# Nanobody edits against a Granulicatella single-stranded DNA-binding protein

The target is the single-stranded DNA-binding protein of Granulicatella sp. zg-ZJ, or possibly one domain of it. Its binding site spans strands and neighboring loops, mixing aromatic, aliphatic and charged side chains.

Target sequence: MNCVNITGYLTKELSLKILENGTKVLNIRLANNQSKKNTSGEYEVCFFNMVAYNQIAENMCQHLKKGDRIGVTGKLISEQYRDKENRECEITKITIQHVDYLM

Starting nanobody: QVQLQESGGGTVQPGGSLKLSCSAAPESISRISNMGWFRQAPGQEREFVAGINWIVRTRYYADSVKGRFTISRDNAMNAVYLQMNSVKAEDTAVYYCAANDDAESGFSPSNFDYWGQGTQVTVSS

Predicted complex (target, then binder):
């Protein structure tokens, strides 16, 4: 089973990309408030990379802005890429399958 | 890019109260993730006082001001306020409003790109 359910806030303005093959891609970074407080009495915050495709990406760009709250259902993916120095790198992202617009 | 306007500084007796305000121009709001207050006394480095992460809506305080200072936000006015209560002589400093566009940054002065001109707060008998 590979399932993620997270609520959080959009940290940046949304920018829709269109790949050469016509695929629409939206990369976001979502801020999630943890339920536990640190030693200073402040809630810890985690940040997650997420990606949406095509209709989901378009709908998110049409309805959402930086600071908006969403609920995400999706799955973890591992992406490989090469950096500027041609070294093999890996990044974990969440592929968005469903969005609740929470405001 | 982000223009910040401070007000409210002045002279206050020990144990007294003072309220500082800082506003951002409406066109700047999309470039703000964190906003808060720093202070610098003569011969000292600029230090964090209190801040708000606008994205996750959490508030942060330096240990030296916890329980005495309260930071608050006014979304309609695009402003933050610092309510300073039970002030002490060591609170005397120039207070700076600052902002950045990095929701993941901490509240170190080096993480902030936009600064107000500063407002003097003097605590004297």
């Amino acid at each position: 089973m590979n399932c993620v359910n997270i609520t959080g806030y959009l940290t940046k303005e949304l920018s829709l990309k269109i790949l050469e093959n016509g695929t629409k891609v939206l990369n976001i970074r979502l801020a999630n408030n943890q339920s536990k407080k640190n030693t200073s009495g402040e809630y810890e915050v985690c940040f997650f990379n997420m990606v949406a495709y095509n209709q989901i990406a378009e709908n998110m760009c049409q309805h959402l802005k930086k600071g908006d709250r969403i609920g995400v259902t999706g799955k973890l993916i591992s992406e490989q890429y090469r950096d500027k120095e041609n070294r093999e790198c890996e990044i974990t992202k969440i592929t968005i399958q469903h969005v609740d617009y929470l405001m | 890019q982000v223009q910040l306007q401070e007000s409210g500084g002045g002279t206050v007796q020990p144990g007294g109260s003072l309220k500082l305000s800082c506003s951002a121009a409406p066109e700047s709001i999309s470039r703000i993730s964190n906003m808060g207050w720093f202070r610098q006394a003569p011969g000292q480095e600029r230090e964090f006082v209190a801040g708000i992460n606008w994205i996750v809506r959490t508030r942060y305080y330096a240990d030296s001001v916890k329980g005495r200072f309260t930071i608050s936000r006014d979304n309609a006015m695009n402003a933050v306020y610092l309510q300073m209560n039970s002030v002490k002589a060591e609170d005397t400093a120039v207070y700076y409003c600052a902002a950045n566009d990095d929701a993941e940054s901490g509240f170190s002065p080096s993480n902030f790109d936009y600064w107000g001109q500063g407002t003097q707060v003097t605590v004297s008998s």

Residues are numbered sequentially along each chain, without an antibody numbering scheme. All structures and binding effects described here are computed, and none is measured experimentally.

The starting nanobody, the first lead, surrounds target K66 with S30, I32 and S33 of CDR1, I55 of CDR2 and D101 of CDR3. Binder V56 and R57 meet target V45 and Y9, while binder A103 and E104 reach target T11, R29 and F47.

## Round 1: I32->Y and I55->H

For I32->Y with I55->H, the predicted effect on binding is strongly unfavorable. In the current lead, binder I32 hydrogen-bonds to target K66 through its backbone, and I55 lies against the same lysine. The variant cannot be placed reliably, so whether either ring disrupts this arrangement is unknown.

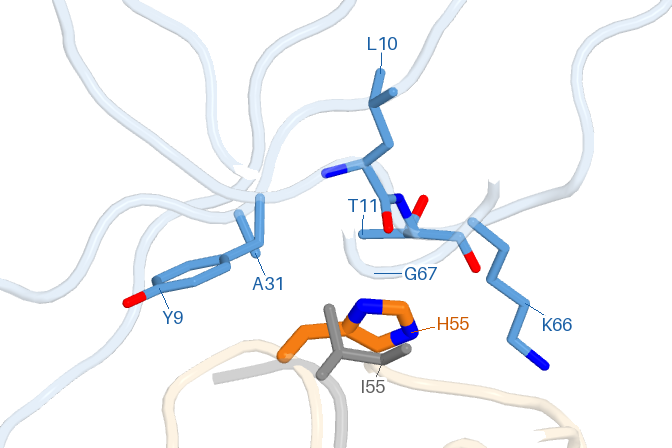
I55->H is overlaid on the earlier design's pose near target Y9, T11 and K66, with the old side chain gray, the new one orange and target residues blue. In every panel, a dashed line is a polar contact in that particular model; some don't hold up in repeat predictions, and the text doesn't count them.

## Round 2: S33->D and R57->Y

Due to S33->D and R57->Y, the modelled interaction is severely undermined. Binder S33 normally hydrogen-bonds to target K66, and R57 rests against target Y9. Aspartate could in principle pair with lysine, and tyrosine could stack with tyrosine, but no dependable pose supports either idea.

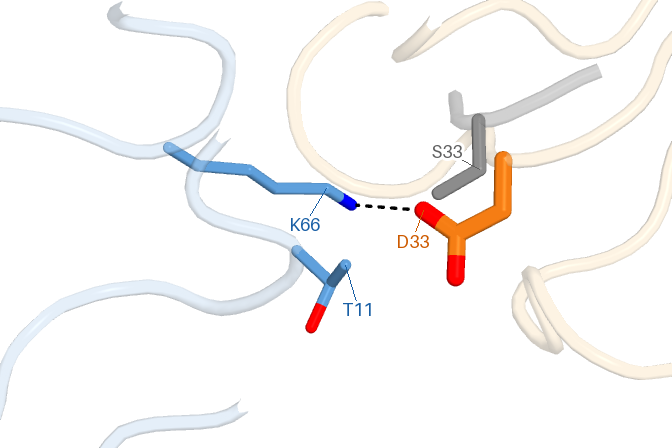
S33->D is shown with target T11 and K66.

## Round 3: M35->I and T58->L

It would seem that M35->I and T58->L leave predicted affinity higher. Binder position 35 in CDR1 makes no lasting target contact either way. In CDR2, T58 only grazes target N33, whereas the longer, nonpolar leucine settles against the ring of target Y43.

Two hydrogen bonds also appear, from the binder V56 backbone to target N33 and from binder R57 to the target G67 backbone. A better-seated CDR2 is a plausible explanation, although neither edit is tested alone. Both are carried forward.

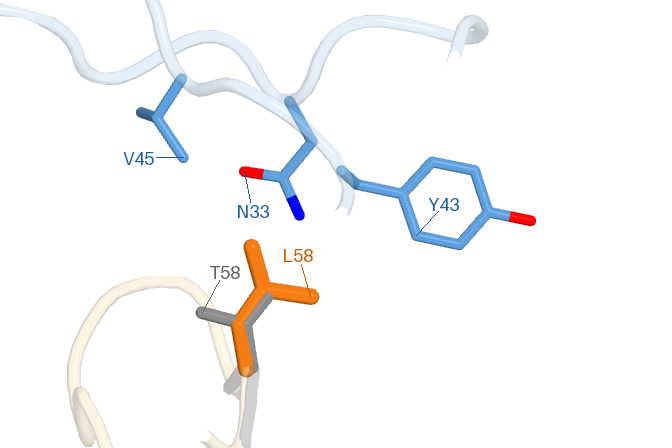
T58->L is shown with target N33, Y43 and V45.

## Round 4: R31->Q and E104->D

Introducing R31->Q and E104->D gives a steep decline in predicted binding. Binder position 31 remains at the fringe of target K66. Binder D104, though shorter than glutamate, keeps the salt bridge to target R29 and the packing with R29 and F47. These contacts do not explain the loss.

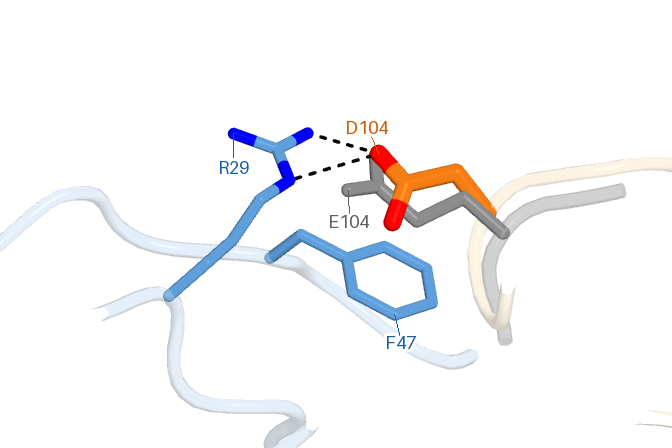
E104->D is shown with target R29 and F47.

## Round 5: V56->T and G106->R

V56->T and G106->R render the binder more potent at binding the target, as modelled. Threonine keeps valine's branched shape but replaces a methyl with a hydroxyl. It retains the backbone hydrogen bond to target N33 and the contact with V45, giving up packing with Y9 and N33. Binder I55 now reaches target Y9.

Position 106 in CDR3 has no persistent target contact before or after. The CDR2 rearrangement may help, but credit cannot be divided. Both edits join the current lead.

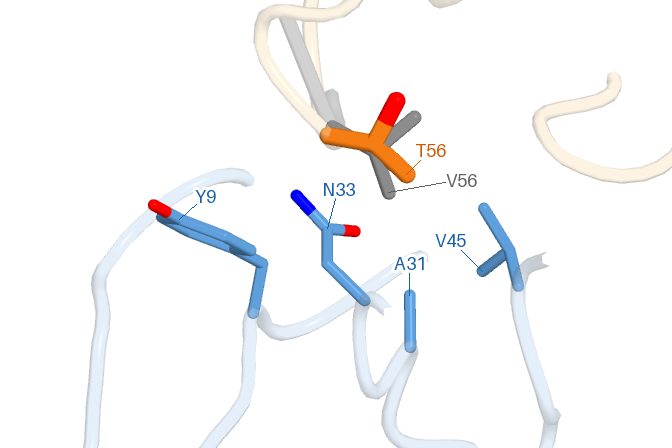
V56->T is shown with target Y9, N33 and V45.

## Round 6: T56->S and R57->M

Our model estimates that T56->S and R57->M greatly diminish binding. Serine lacks a methyl that may support binder T56 against target V45, and methionine cannot reproduce arginine's hydrogen bond to target G67. With no trustworthy pose, both explanations are tentative.

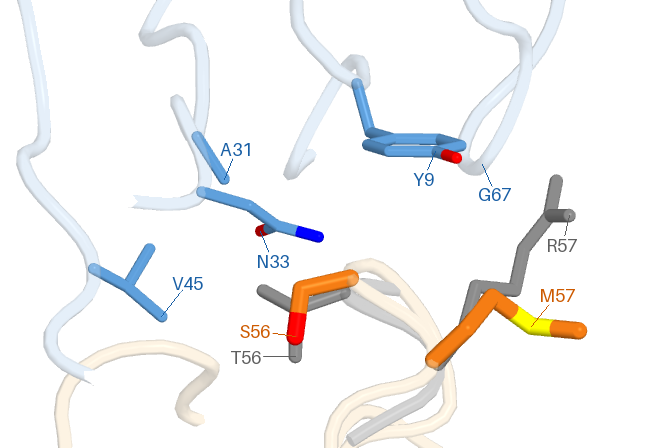
T56->S and R57->M are shown with target Y9, N33, V45 and G67.

## Round 7: I32->D and A103->M

For I32->D with A103->M, the computed effect on binding is highly unfavorable. In the current lead, the binder I32 backbone bonds to target K66, and the small A103 sits against target T11. Adding charge at the first position or bulk at the second could disturb the fit, but the variant's placement is too uncertain to tell.

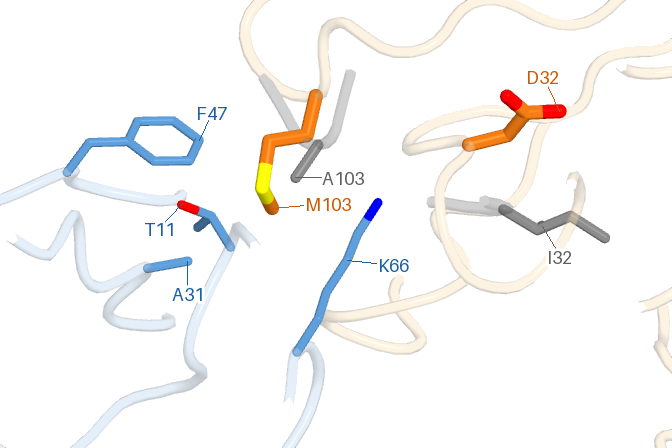
A103->M and I32->D are shown with target T11, F47 and K66.

## Round 8: W54->L and S110->R

Due to W54->L and S110->R, the predicted interaction is reinforced. Neither binder position, 54 in CDR2 or 110 in CDR3, engages the target consistently before or after. Contacts therefore offer no explanation, though an indirect effect on loop shape is possible. Both edits are retained.

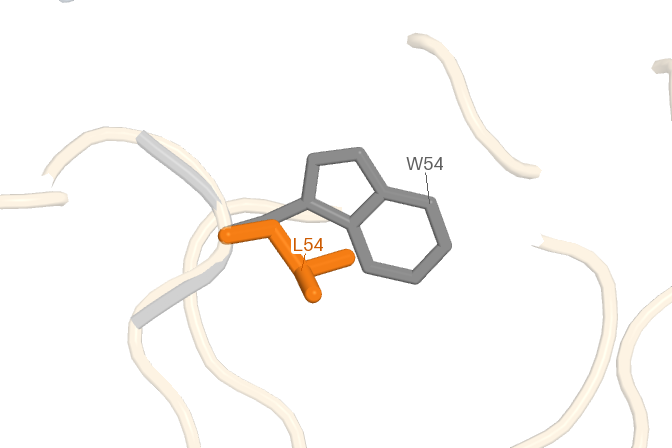
W54->L is shown with no target residue close enough to draw.

## Round 9: T56->I and R57->G

It would seem that T56->I and R57->G leave predicted affinity much lower. Binder I56 touches target Y9 and V45 but lacks the backbone hydrogen bond to N33. Glycine removes arginine's contacts with target Y9 and G67. Binder I55 trades target T11 for G67, and binder Y60 loses its contact with target E42, suggesting a wider shift of CDR2.

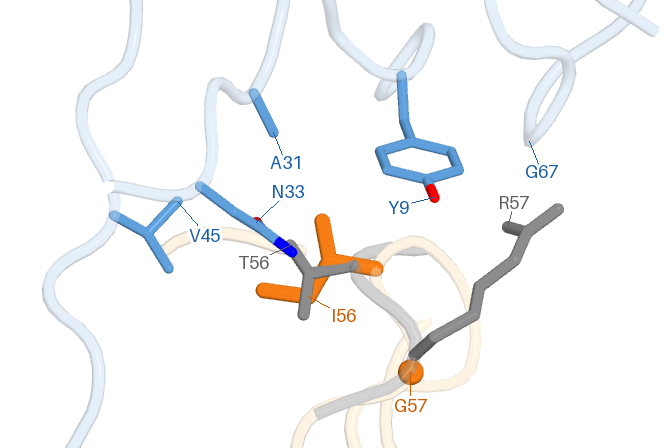
T56->I and R57->G are shown with target Y9, N33, V45 and G67.

## Round 10: S33->A and Y60->N

Introducing S33->A and Y60->N produces a large decline in computed binding. Without its hydroxyl, binder position 33 no longer hydrogen-bonds to target K66, and the salt bridge from binder D101 to that lysine also disappears. In CDR2, the smaller N60 only brushes target E42, where tyrosine had packed. Either region could account for the drop.

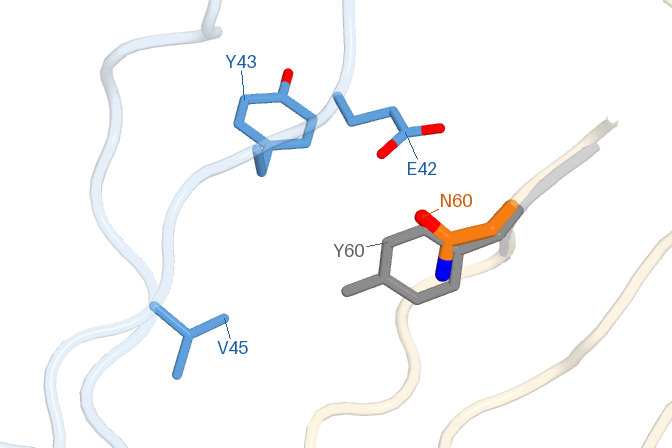
Y60->N is shown with target E42, Y43 and V45.

## Round 11: R57->G and R59->K

R57->G and R59->K render the binder less potent at binding the target in the prediction. Binder G57 again forfeits the packing with target Y9 and the hydrogen bond to G67. The conservative edit at 59 involves no stable target contact, making the loss of R57 the likelier cause.

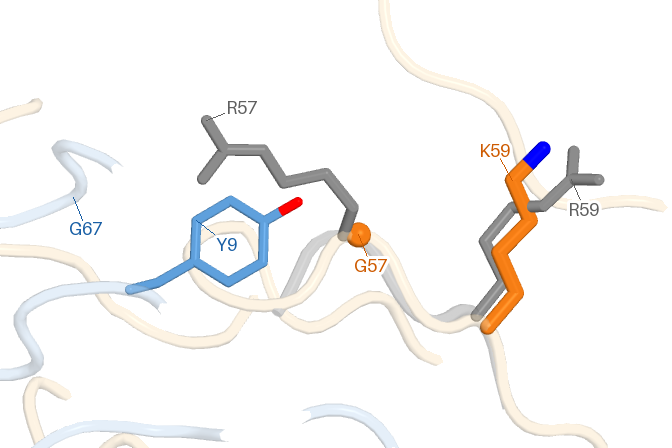
R57->G and R59->K are shown with target Y9 and G67.

## Round 12: T56->I and R106->G

Our model estimates that T56->I and R106->G sharply diminish binding. Binder I56 keeps threonine's contacts with target N33 and V45 and adds Y9, while binder I55 gains target G67. However, the hydrogen bond from binder S33 to target K66 is lost. Isoleucine may displace the binder slightly, but reverting position 106 could also matter, despite its lack of regular target contact.

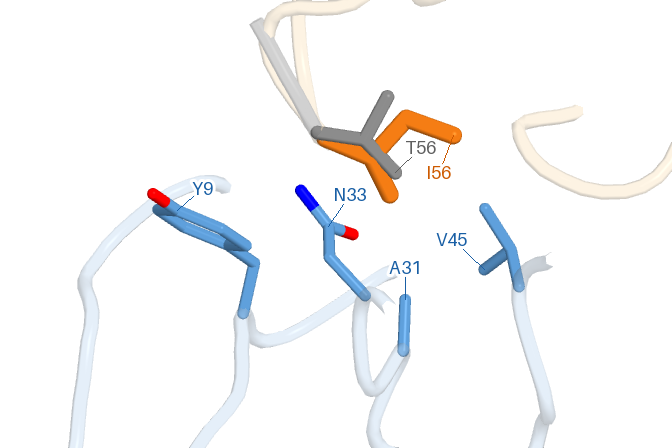
T56->I is shown with target Y9, N33 and V45.

## Round 13: S30->D and I55->V

For S30->D with I55->V, the prediction is essentially no effect on binding. Binder position 30 hydrogen-bonds to target K66 through its backbone, which aspartate preserves. The shorter binder V55 loses target K66 but keeps Y9 and T11, which may be sufficient. The current lead is unchanged.

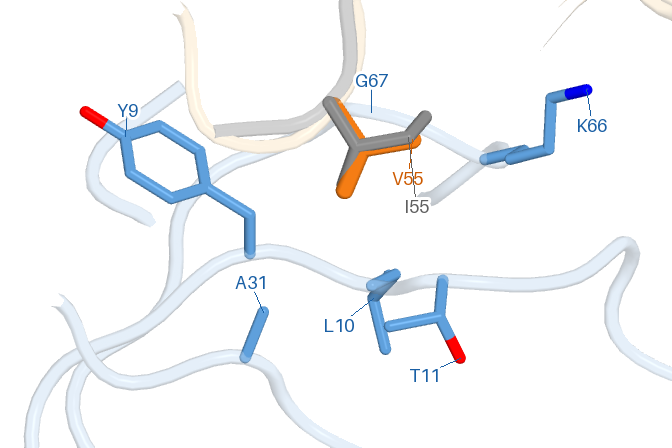
I55->V is shown with target Y9, T11 and K66.

## Round 14: R31->K and T56->Y

Due to R31->K and T56->Y, the computed interaction is undermined. Binder K31, like arginine, makes only glancing contact with target K66. Binder Y56 keeps the backbone bond to target N33 and spreads across Y9, A31, V45 and F47, while binder I55 gains target G67. The broader contact brings no net benefit, perhaps because a compact residue fits better at 56.

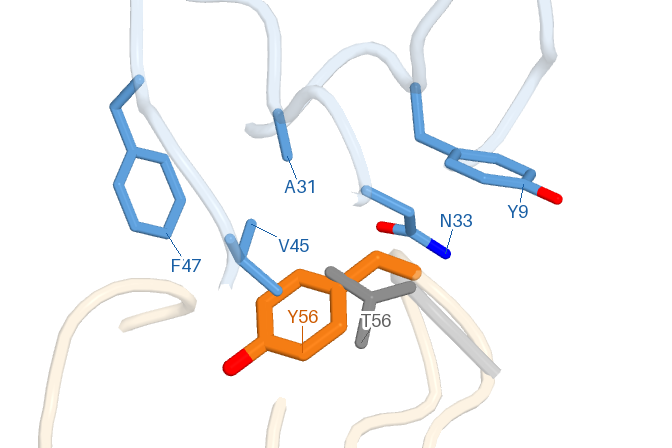
T56->Y is shown with target Y9, A31, V45 and F47.

## Round 15: S30->D and R57->W

It would seem that S30->D and R57->W leave modelled affinity lower. Binder D30 again preserves the backbone bond to target K66. Binder W57 lies against target Y9 but lacks arginine's hydrogen bond to G67. Since S30->D appears tolerated in round 13, that missing bond is the more plausible cause.

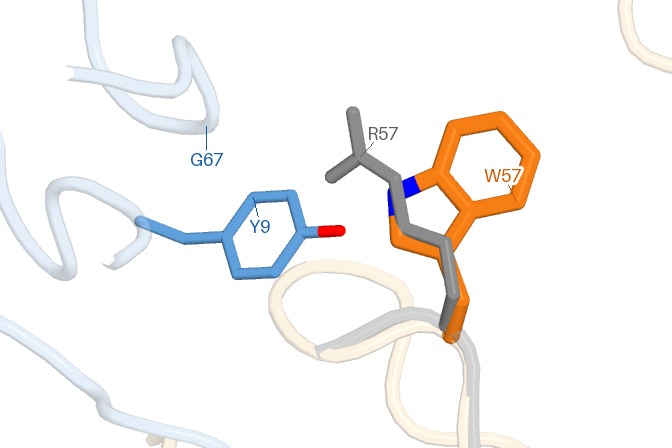
R57->W is shown with target Y9 and G67.

## Round 16: S30->Q and I55->M

Introducing S30->Q and I55->M yields a decline in predicted binding. Binder Q30 maintains the backbone bond to target K66. The unbranched binder M55 keeps target T11 and K66 but exchanges Y9 for G67. Isoleucine and valine both reach Y9 at this stage, so that contact may matter, although an effect of Q30 is not excluded.

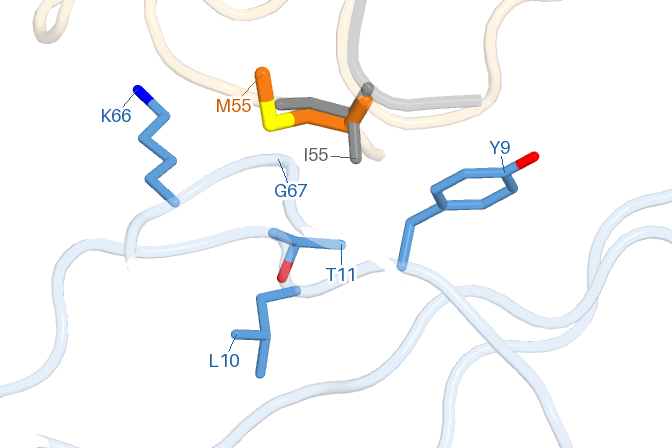
I55->M is shown with target Y9, T11, K66 and G67.

## Final design and the target's preferences

The best design is the lead from round 8, carrying M35->I, W54->L, V56->T, T58->L, G106->R and S110->R. It is predicted to bind far better than the start, with a confidently modelled interface.

Final nanobody: QVQLQESGGGTVQPGGSLKLSCSAAPESISRISNIGWFRQAPGQEREFVAGINLITRLRYYADSVKGRFTISRDNAMNAVYLQMNSVKAEDTAVYYCAANDDAESRFSPRNFDYWGQGTQVTVSS

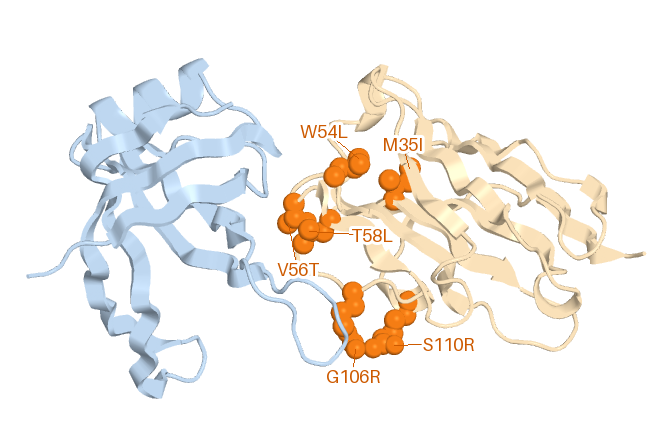
The final complex is shown with the target pale blue, the binder pale orange and side chains that differ from the start as orange spheres.

The predictions favor surrounding target K66 with the backbones of binder residues 30 and 32, a hydroxyl at 33 and a carboxylate at 101. In CDR3, they favor keeping the small A103 against target T11 and the E104 glutamate against target R29 and F47.

In CDR2, the preference is for isoleucine or valine at 55 against target Y9 and T11, and a compact threonine at 56 beside N33 and V45. Arginine at 57 supplies both packing with target Y9 and a hydrogen bond to G67. Leucine at 58 meets target N33 and Y43, and tyrosine at 60 meets E42.

Because the edits come in pairs, these individual preferences remain inferences. The predictions argue against replacing binder R57 or S33, enlarging position 56, or assuming that additional contacts mean tighter binding.